# Fitting a minibinder to a phosphopantetheinyl transferase

How does a small protein cover an oily patch that is surrounded by charges? This site on the 4'-phosphopantetheinyl transferase domain-containing protein of a Clostridiales bacterium sets leucines and aromatic rings beside arginines, lysines and acidic groups. A binder has to shield the nonpolar surface while leaving each charge with either water or a partner.

The target sequence is MSATEQNTLQDQILVVFADKSDFDQALRSVGVEKVERNEQGKPYIPDSPYFISFSHKGEVSVAAISDHEVGVDIENVTAPRNITRLSRLFDDSEVPESLYDFYRLWTAKEAMGKYNGTGINLAVLKQKTVDVRHLDYGDYIIGVVGKGDISLKVF

The starting binder, 82 residues long, is MKVEDLDEFDQKLYYILMNGRLKLKYELADKLEKGEITKEEFENYKKELKLAIEVFEGEHPGFVDAPDFIAVKSFYNRVKDL

Predicted starting complex, target first:
Amino acid sequence: MSATEQNTLQDQILVVFADKSDFDQALRSVGVEKVERNEQGKPYIPDSPYFISFSHKGEVSVAAISDHEVGVDIENVTAPRNITRLSRLFDDSEVPESLYDFYRLWTAKEAMGKYNGTGINLAVLKQKTVDVRHLDYGDYIIGVVGKGDISLKVF
Amino acid sequence: MKVEDLDEFDQKLYYILMNGRLKLKYELADKLEKGEITKEEFENYKKELKLAIEVFEGEHPGFVDAPDFIAVKSFYNRVKDL
């Protein structure tokens, strides 16, 4: 990780948002040159103290980068869903009141699964959402799990 | 209709189901026999899998006739009373 990134990312989460075609360049511009995946498919930055999580939706991508473990997910809140039926998969206390609320909960579950390293599964869906924060950008919602202040950089 | 014809969200839901079925078959039934999980834990997982199958059937009624989904549903029916 570049010295600039090391000096600016203490107890912070940097969220990088870009078109898929520009994503590798966006990552390089913030000091992430190479990303690998472990045996379970979870991304990591080799020889770095920083953690990374990815998510893609349509033609855009996001990354969350932090000095602590982190999980990120992105969704387009305009895609219609049967939220009454689908929310039956959630914790009984989690009843979305709108399509936006549904995607807020869905991205939270996905981000929790990425943070855990398990990915989203039946157990993660039923787990009550805890310590997940969200960013809005255009028609997108971004769920983030991790410690520290969140900043968004759009490329 | 094949899983590849579903949008990205629905493919994820399908694979949550498939992975759930495999976990019940190859992990949890064995753990129950060995006493590593309780009967209550096993029954709760079966309940959640049944719910997920019902949700998917509701989302994609035409998909329920697809061979892959029939296999998931048939497997669940064989193990639901273990």

All structures here are computed, and designs are ranked by predictions of their interfaces, with no affinity measured. Each design makes one or two swaps in the reference, meaning the best binder so far, and is compared with it.

## The charged rim

What happens when Glu48Met and Glu59Arg are made together? The design ranks far lower. In the binder's second helix, Met48 trades a salt bridge to target Lys126 for added packing on Leu122 and Ala123. Binder Arg59 gains a hydrogen bond to the backbone of target Asn82, but loses the bridge to Arg85 and brings positive charge near Arg81. That charge reversal is the likelier cause, though neither swap is tested alone.

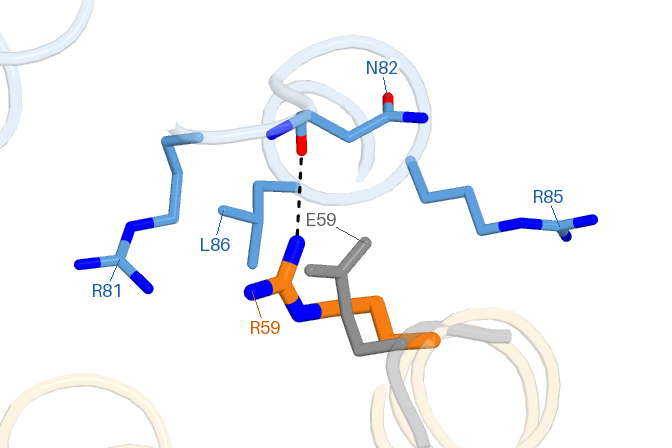
Glu59Arg beside target Arg81, Asn82, Arg85 and Leu86, with the old side chain gray, the new one orange and target residues blue. Only one of the repeated predictions is pictured each time, with dashes for its possible hydrogen bonds; the discussion ignores those that don't recur across predictions.

Does Asp7Glu, in the loop before helix 1, make a difference? It is predicted to be harmless, and the reference stays. The longer acid still pairs with target Arg81. Binder Asp10 loses its own bridge to that arginine and binder Lys12 leaves target Ile120, at no apparent net cost.

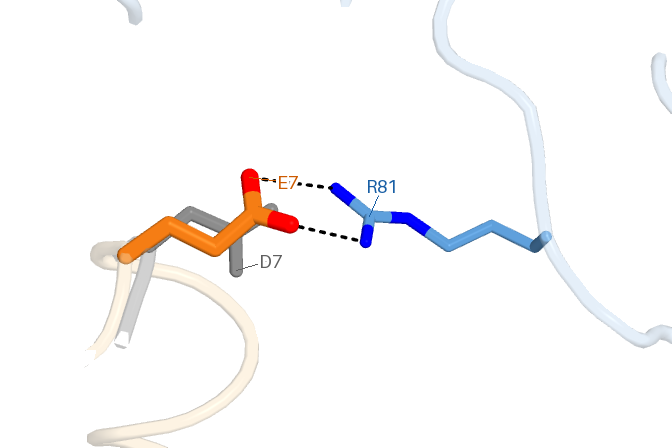
Asp7Glu beside target Arg81.

How does Glu48Leu fare with Arg78Ser? The pair is predicted to boost binding, and this design becomes the reference. Binder Leu48 gives up the salt bridge to target Lys126 but lies against both that lysine and Leu122. Nearby, binder Leu51 now reaches target Leu89, and binder Ala52 reaches target Leu122. Position 78 has no lasting target contact before or after, so the added nonpolar packing is the more plausible explanation, though it is not isolated.

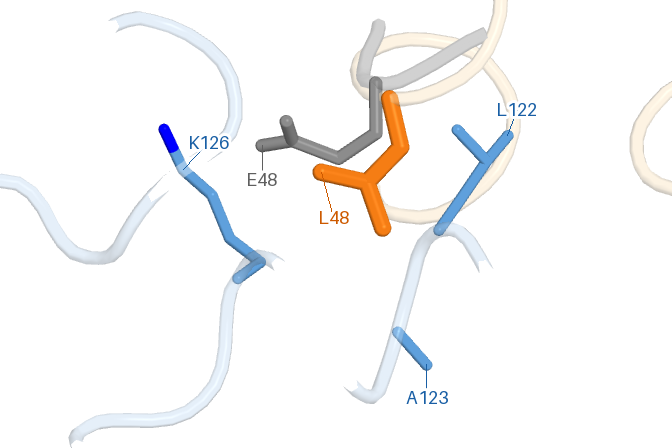
Glu48Leu with target Leu122, Ala123 and Lys126.

## The nonpolar patch and the outer surface

What comes of Phe9Asp with Val55Phe? The result is a large predicted loss. In the reference, binder Phe9 nestles among target Arg81, Leu86, Phe102 and Trp106, while binder Val55 rests on target Arg85, Leu86 and Leu89. The new design cannot be placed reliably on the target, so its contacts are unknown. A charge in an oily pocket and a bulky ring in a valine's space could each be responsible.

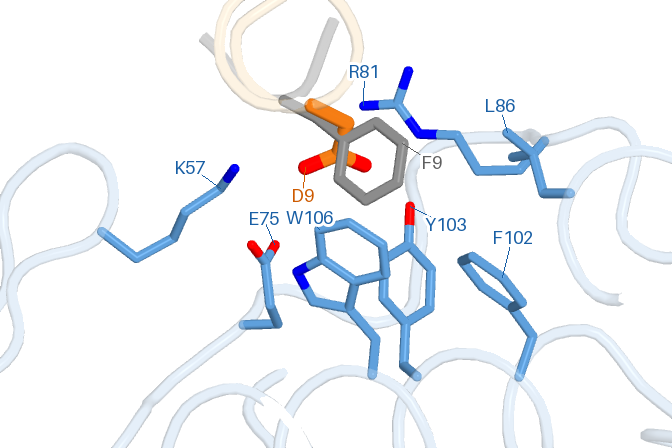
Phe9Asp, laid onto the earlier design's pose, with target residues including Arg81, Leu86, Phe102 and Trp106.

Does Ala71Lys in helix 3 matter? The ranking is essentially unchanged, and the swap is not kept. Neither side chain keeps in touch with the target.

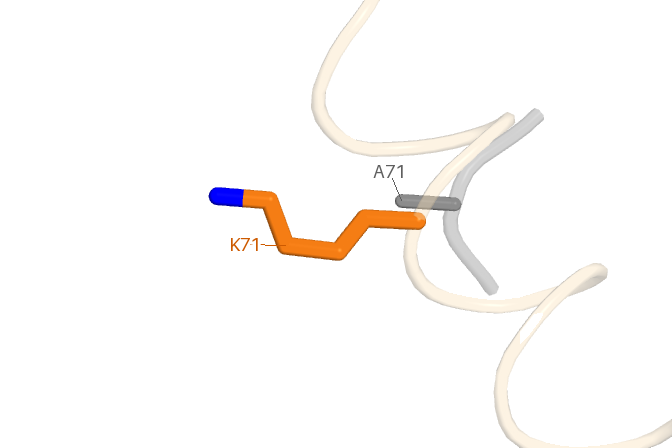
Ala71Lys, with no target residue close enough to draw.

What about Glu43Asp in helix 2? It ranks higher and is carried into the reference. The side chain shortens and keeps its charge, but neither version holds a contact with the target, so the contacts do not explain the gain.

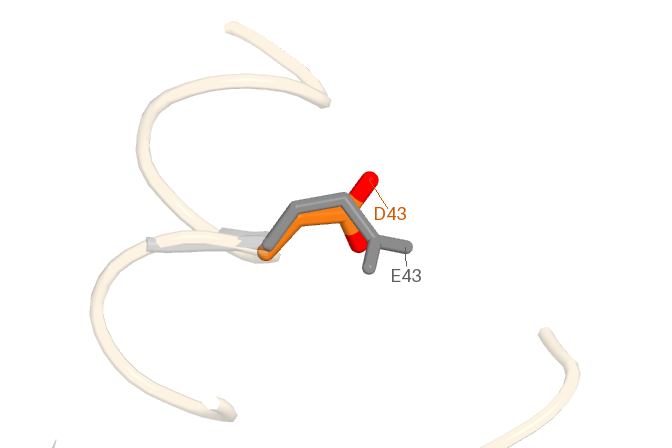
Glu43Asp, with no target residue near enough to show.

## Along the first helix

How does Lys12Arg compare? It ranks about level, so the reference keeps lysine. Either side chain forms a salt bridge with target Glu110, which suggests that the two positive groups are interchangeable here.

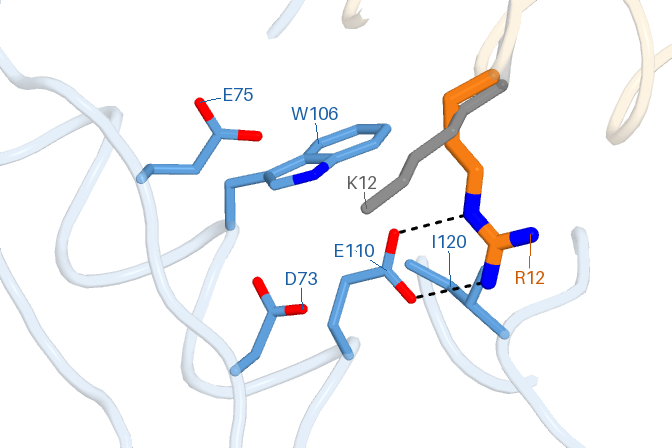
Lys12Arg with target Asp73, Glu75, Trp106, Glu110 and Ile120.

What does Phe9Glu do? It is predicted to diminish binding sharply. The glutamate forms salt bridges with target Lys57 and Arg81, but sits close to the like charge of Glu75 and abandons Leu86, Phe102 and Trp106. Binder Ile16 also loses target Trp106. The new charge pairs apparently cannot replace a ring packed into this pocket.

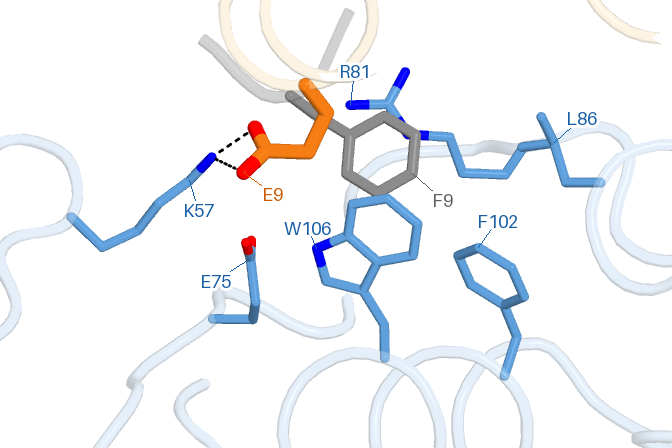
Phe9Glu among target Lys57, Glu75, Arg81, Leu86, Phe102 and Trp106.

Where does Asp7Pro with Ile16Val land? This design ranks lower. Proline cannot pair with target Arg81, and the shorter valine keeps target Ile120, Asn121, Leu122 and Leu125 but misses Trp106. The reference's bridges from binder Glu8 to target Lys57 and binder Asp10 to target Arg81 also go, as does the packing of binder Ala52. New contacts from binder Lys12 to target Glu75 and binder Leu13 to target Leu86 seem not to compensate.

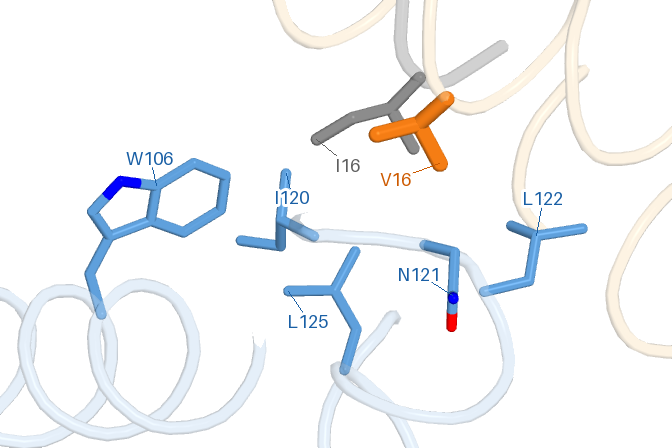
Ile16Val with target Trp106, Ile120, Asn121, Leu122 and Leu125.

## Across helices 1 and 2

What follows from Val55Trp and Glu59Tyr? Together they are expected to hurt badly. Despite its size, binder Trp55 keeps only target Leu89, losing Arg85 and Leu86. Binder Tyr59 still lies on those two but cannot form the salt bridge to Arg85. Binder Leu51 loses target Leu89, and binder Glu8 loses its bridge. Poor fit, lost charge or both may be the cause.

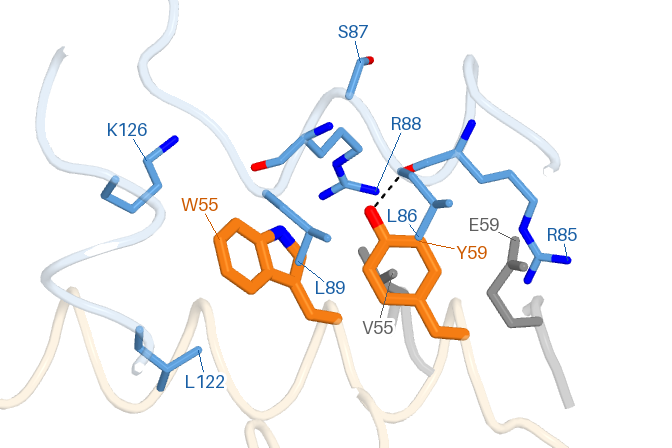
Val55Trp and Glu59Tyr with target residues including Arg85, Leu86, Arg88 and Leu89.

And if Asp7Val accompanies Phe9Glu? The design ranks far lower. Neither new side chain pairs with target Arg81. Binder Glu9 bridges to target Lys57, but binder Glu8 no longer does, and the new acid sits near target Glu75. The ring's packing is gone, along with binder Ile16's contact with target Trp106. Phe9Glu alone gives a large loss, so it could account for this one.

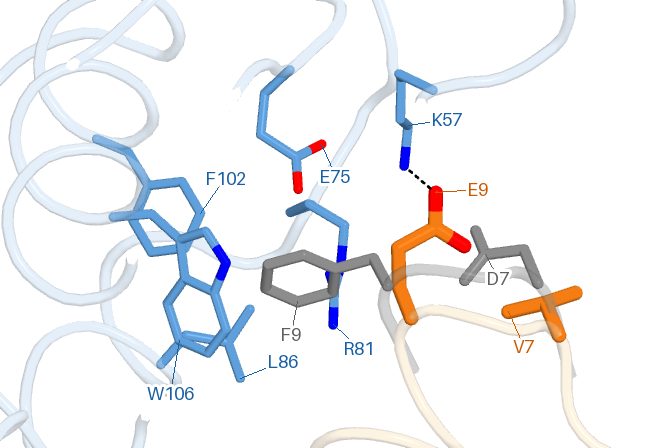
Phe9Glu and Asp7Val with target residues including Lys57, Glu75, Arg81 and Trp106.

How do Asp7Tyr and Leu48Glu work out? They are predicted to be very harmful. Binder Glu48 recovers its bridge to target Lys126 but leaves Leu122, while the tyrosine gives up the bridge to target Arg81. Binder Glu8, Ile16 and Leu51 lose target Lys57, Trp106 and Leu89, respectively. This fits a preference for leucine at 48, but the two swaps' shares cannot be separated.

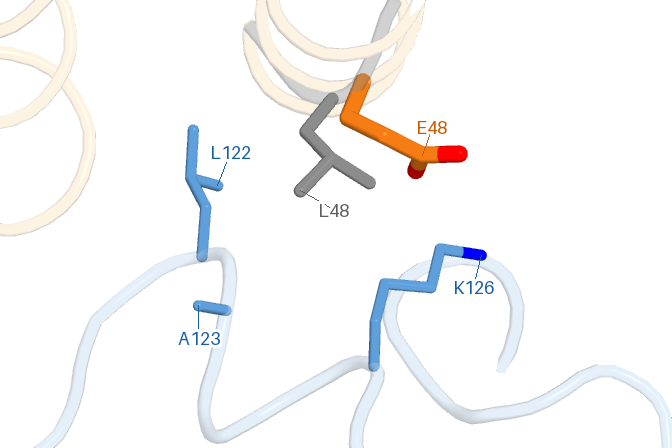
Leu48Glu beside target Leu122, Ala123 and Lys126.

What is the effect of Phe9Leu with Asp10Asn? It is a predicted loss. Leucine touches the same target residues as the ring, while the neutral asparagine only grazes target Arg81, ending that salt bridge. Binder Ile16 loses target Trp106, and binder Ala52 loses target Leu122. Since the Asp7Glu design tolerates losing the same bridge, poorer filling of the pocket is a reasonable but unproven suspect.

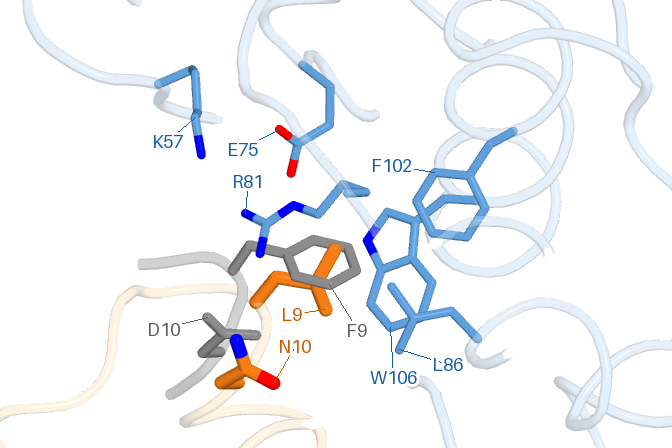
Phe9Leu and Asp10Asn with target residues including Arg81, Leu86, Phe102 and Trp106.

Does Leu13Thr in helix 1 shift the ranking? It is predicted to be neutral and is not adopted. The leucine only brushes target Leu86 and Leu89, whereas threonine settles against Trp106. Binder Phe9 adds target Tyr103 and binder Val55 adds target Arg88, so extra contacts need not raise a design's rank.

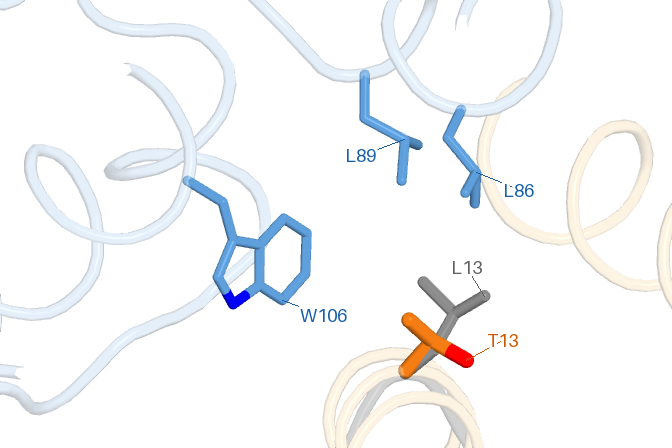
Leu13Thr near target Leu86, Leu89 and Trp106.

## Around target Leu122

What does Leu48Phe bring? It is predicted to diminish binding greatly. The ring keeps target Leu122 and Lys126 and extends to Leu89, but binder Leu51 loses target Leu89 and binder Ala52 loses target Leu122. The larger side chain probably wedges its neighbours away from the surface.

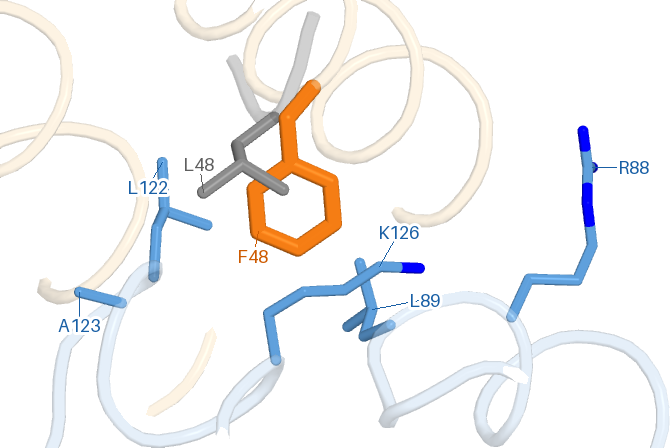
Leu48Phe with target Arg88, Leu89, Leu122, Ala123 and Lys126.

How does Tyr45Leu, one helical turn away, compare? It ranks lower. The tyrosine rests on target Leu122, while leucine merely skims Ala123, suggesting that this position benefits from the ring's reach.

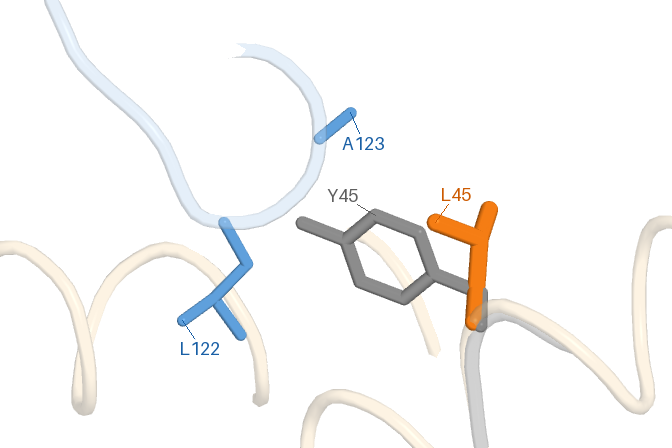
Tyr45Leu beside target Leu122 and Ala123.

## The whole interface

The best design overall carries Glu43Asp, Glu48Leu and Arg78Ser. It ranks higher than the start, and its interface is predicted with confidence.

Its sequence is MKVEDLDEFDQKLYYILMNGRLKLKYELADKLEKGEITKEEFDNYKKLLKLAIEVFEGEHPGFVDAPDFIAVKSFYNSVKDL

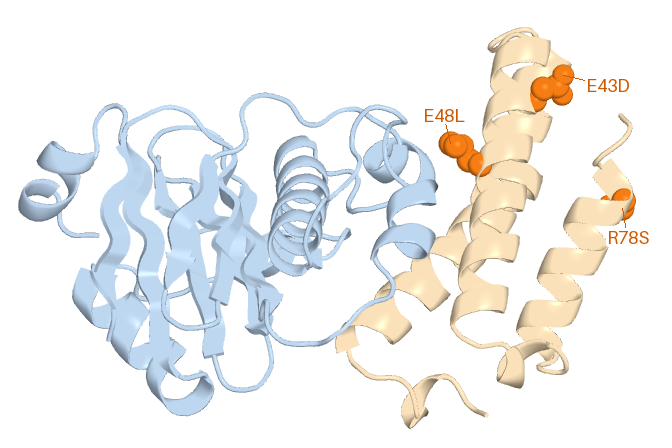
The final complex, with the target pale blue, the binder pale orange and side chains that differ from the start as orange spheres.

What does this target want from a binder? The predictions favor a closely fitted nonpolar centre. On helix 1, that means an aromatic Phe9 against target Leu86, Phe102 and Trp106, and Ile16 spanning target Trp106 and Leu122. On helix 2, it means a ring at 45 and a medium-sized leucine at 48 against target Leu122, with a compact Val55 on target Leu86 and Leu89.

Around that centre, they favor complementary charges. Binder acids at 7 and 10 face target Arg81, those at 8, 54 and 59 face target Lys57, Arg88 and Arg85, and lysine or arginine at 12 faces target Glu110. Support for the choices at 7, 10, 16, 55 and 59 rests largely on paired swaps, and 8 and 54 are never varied. The predictions argue against an acid at 9 or a phenyl ring at 48 and, less directly, against bulky rings at 55 or a positive charge at 59.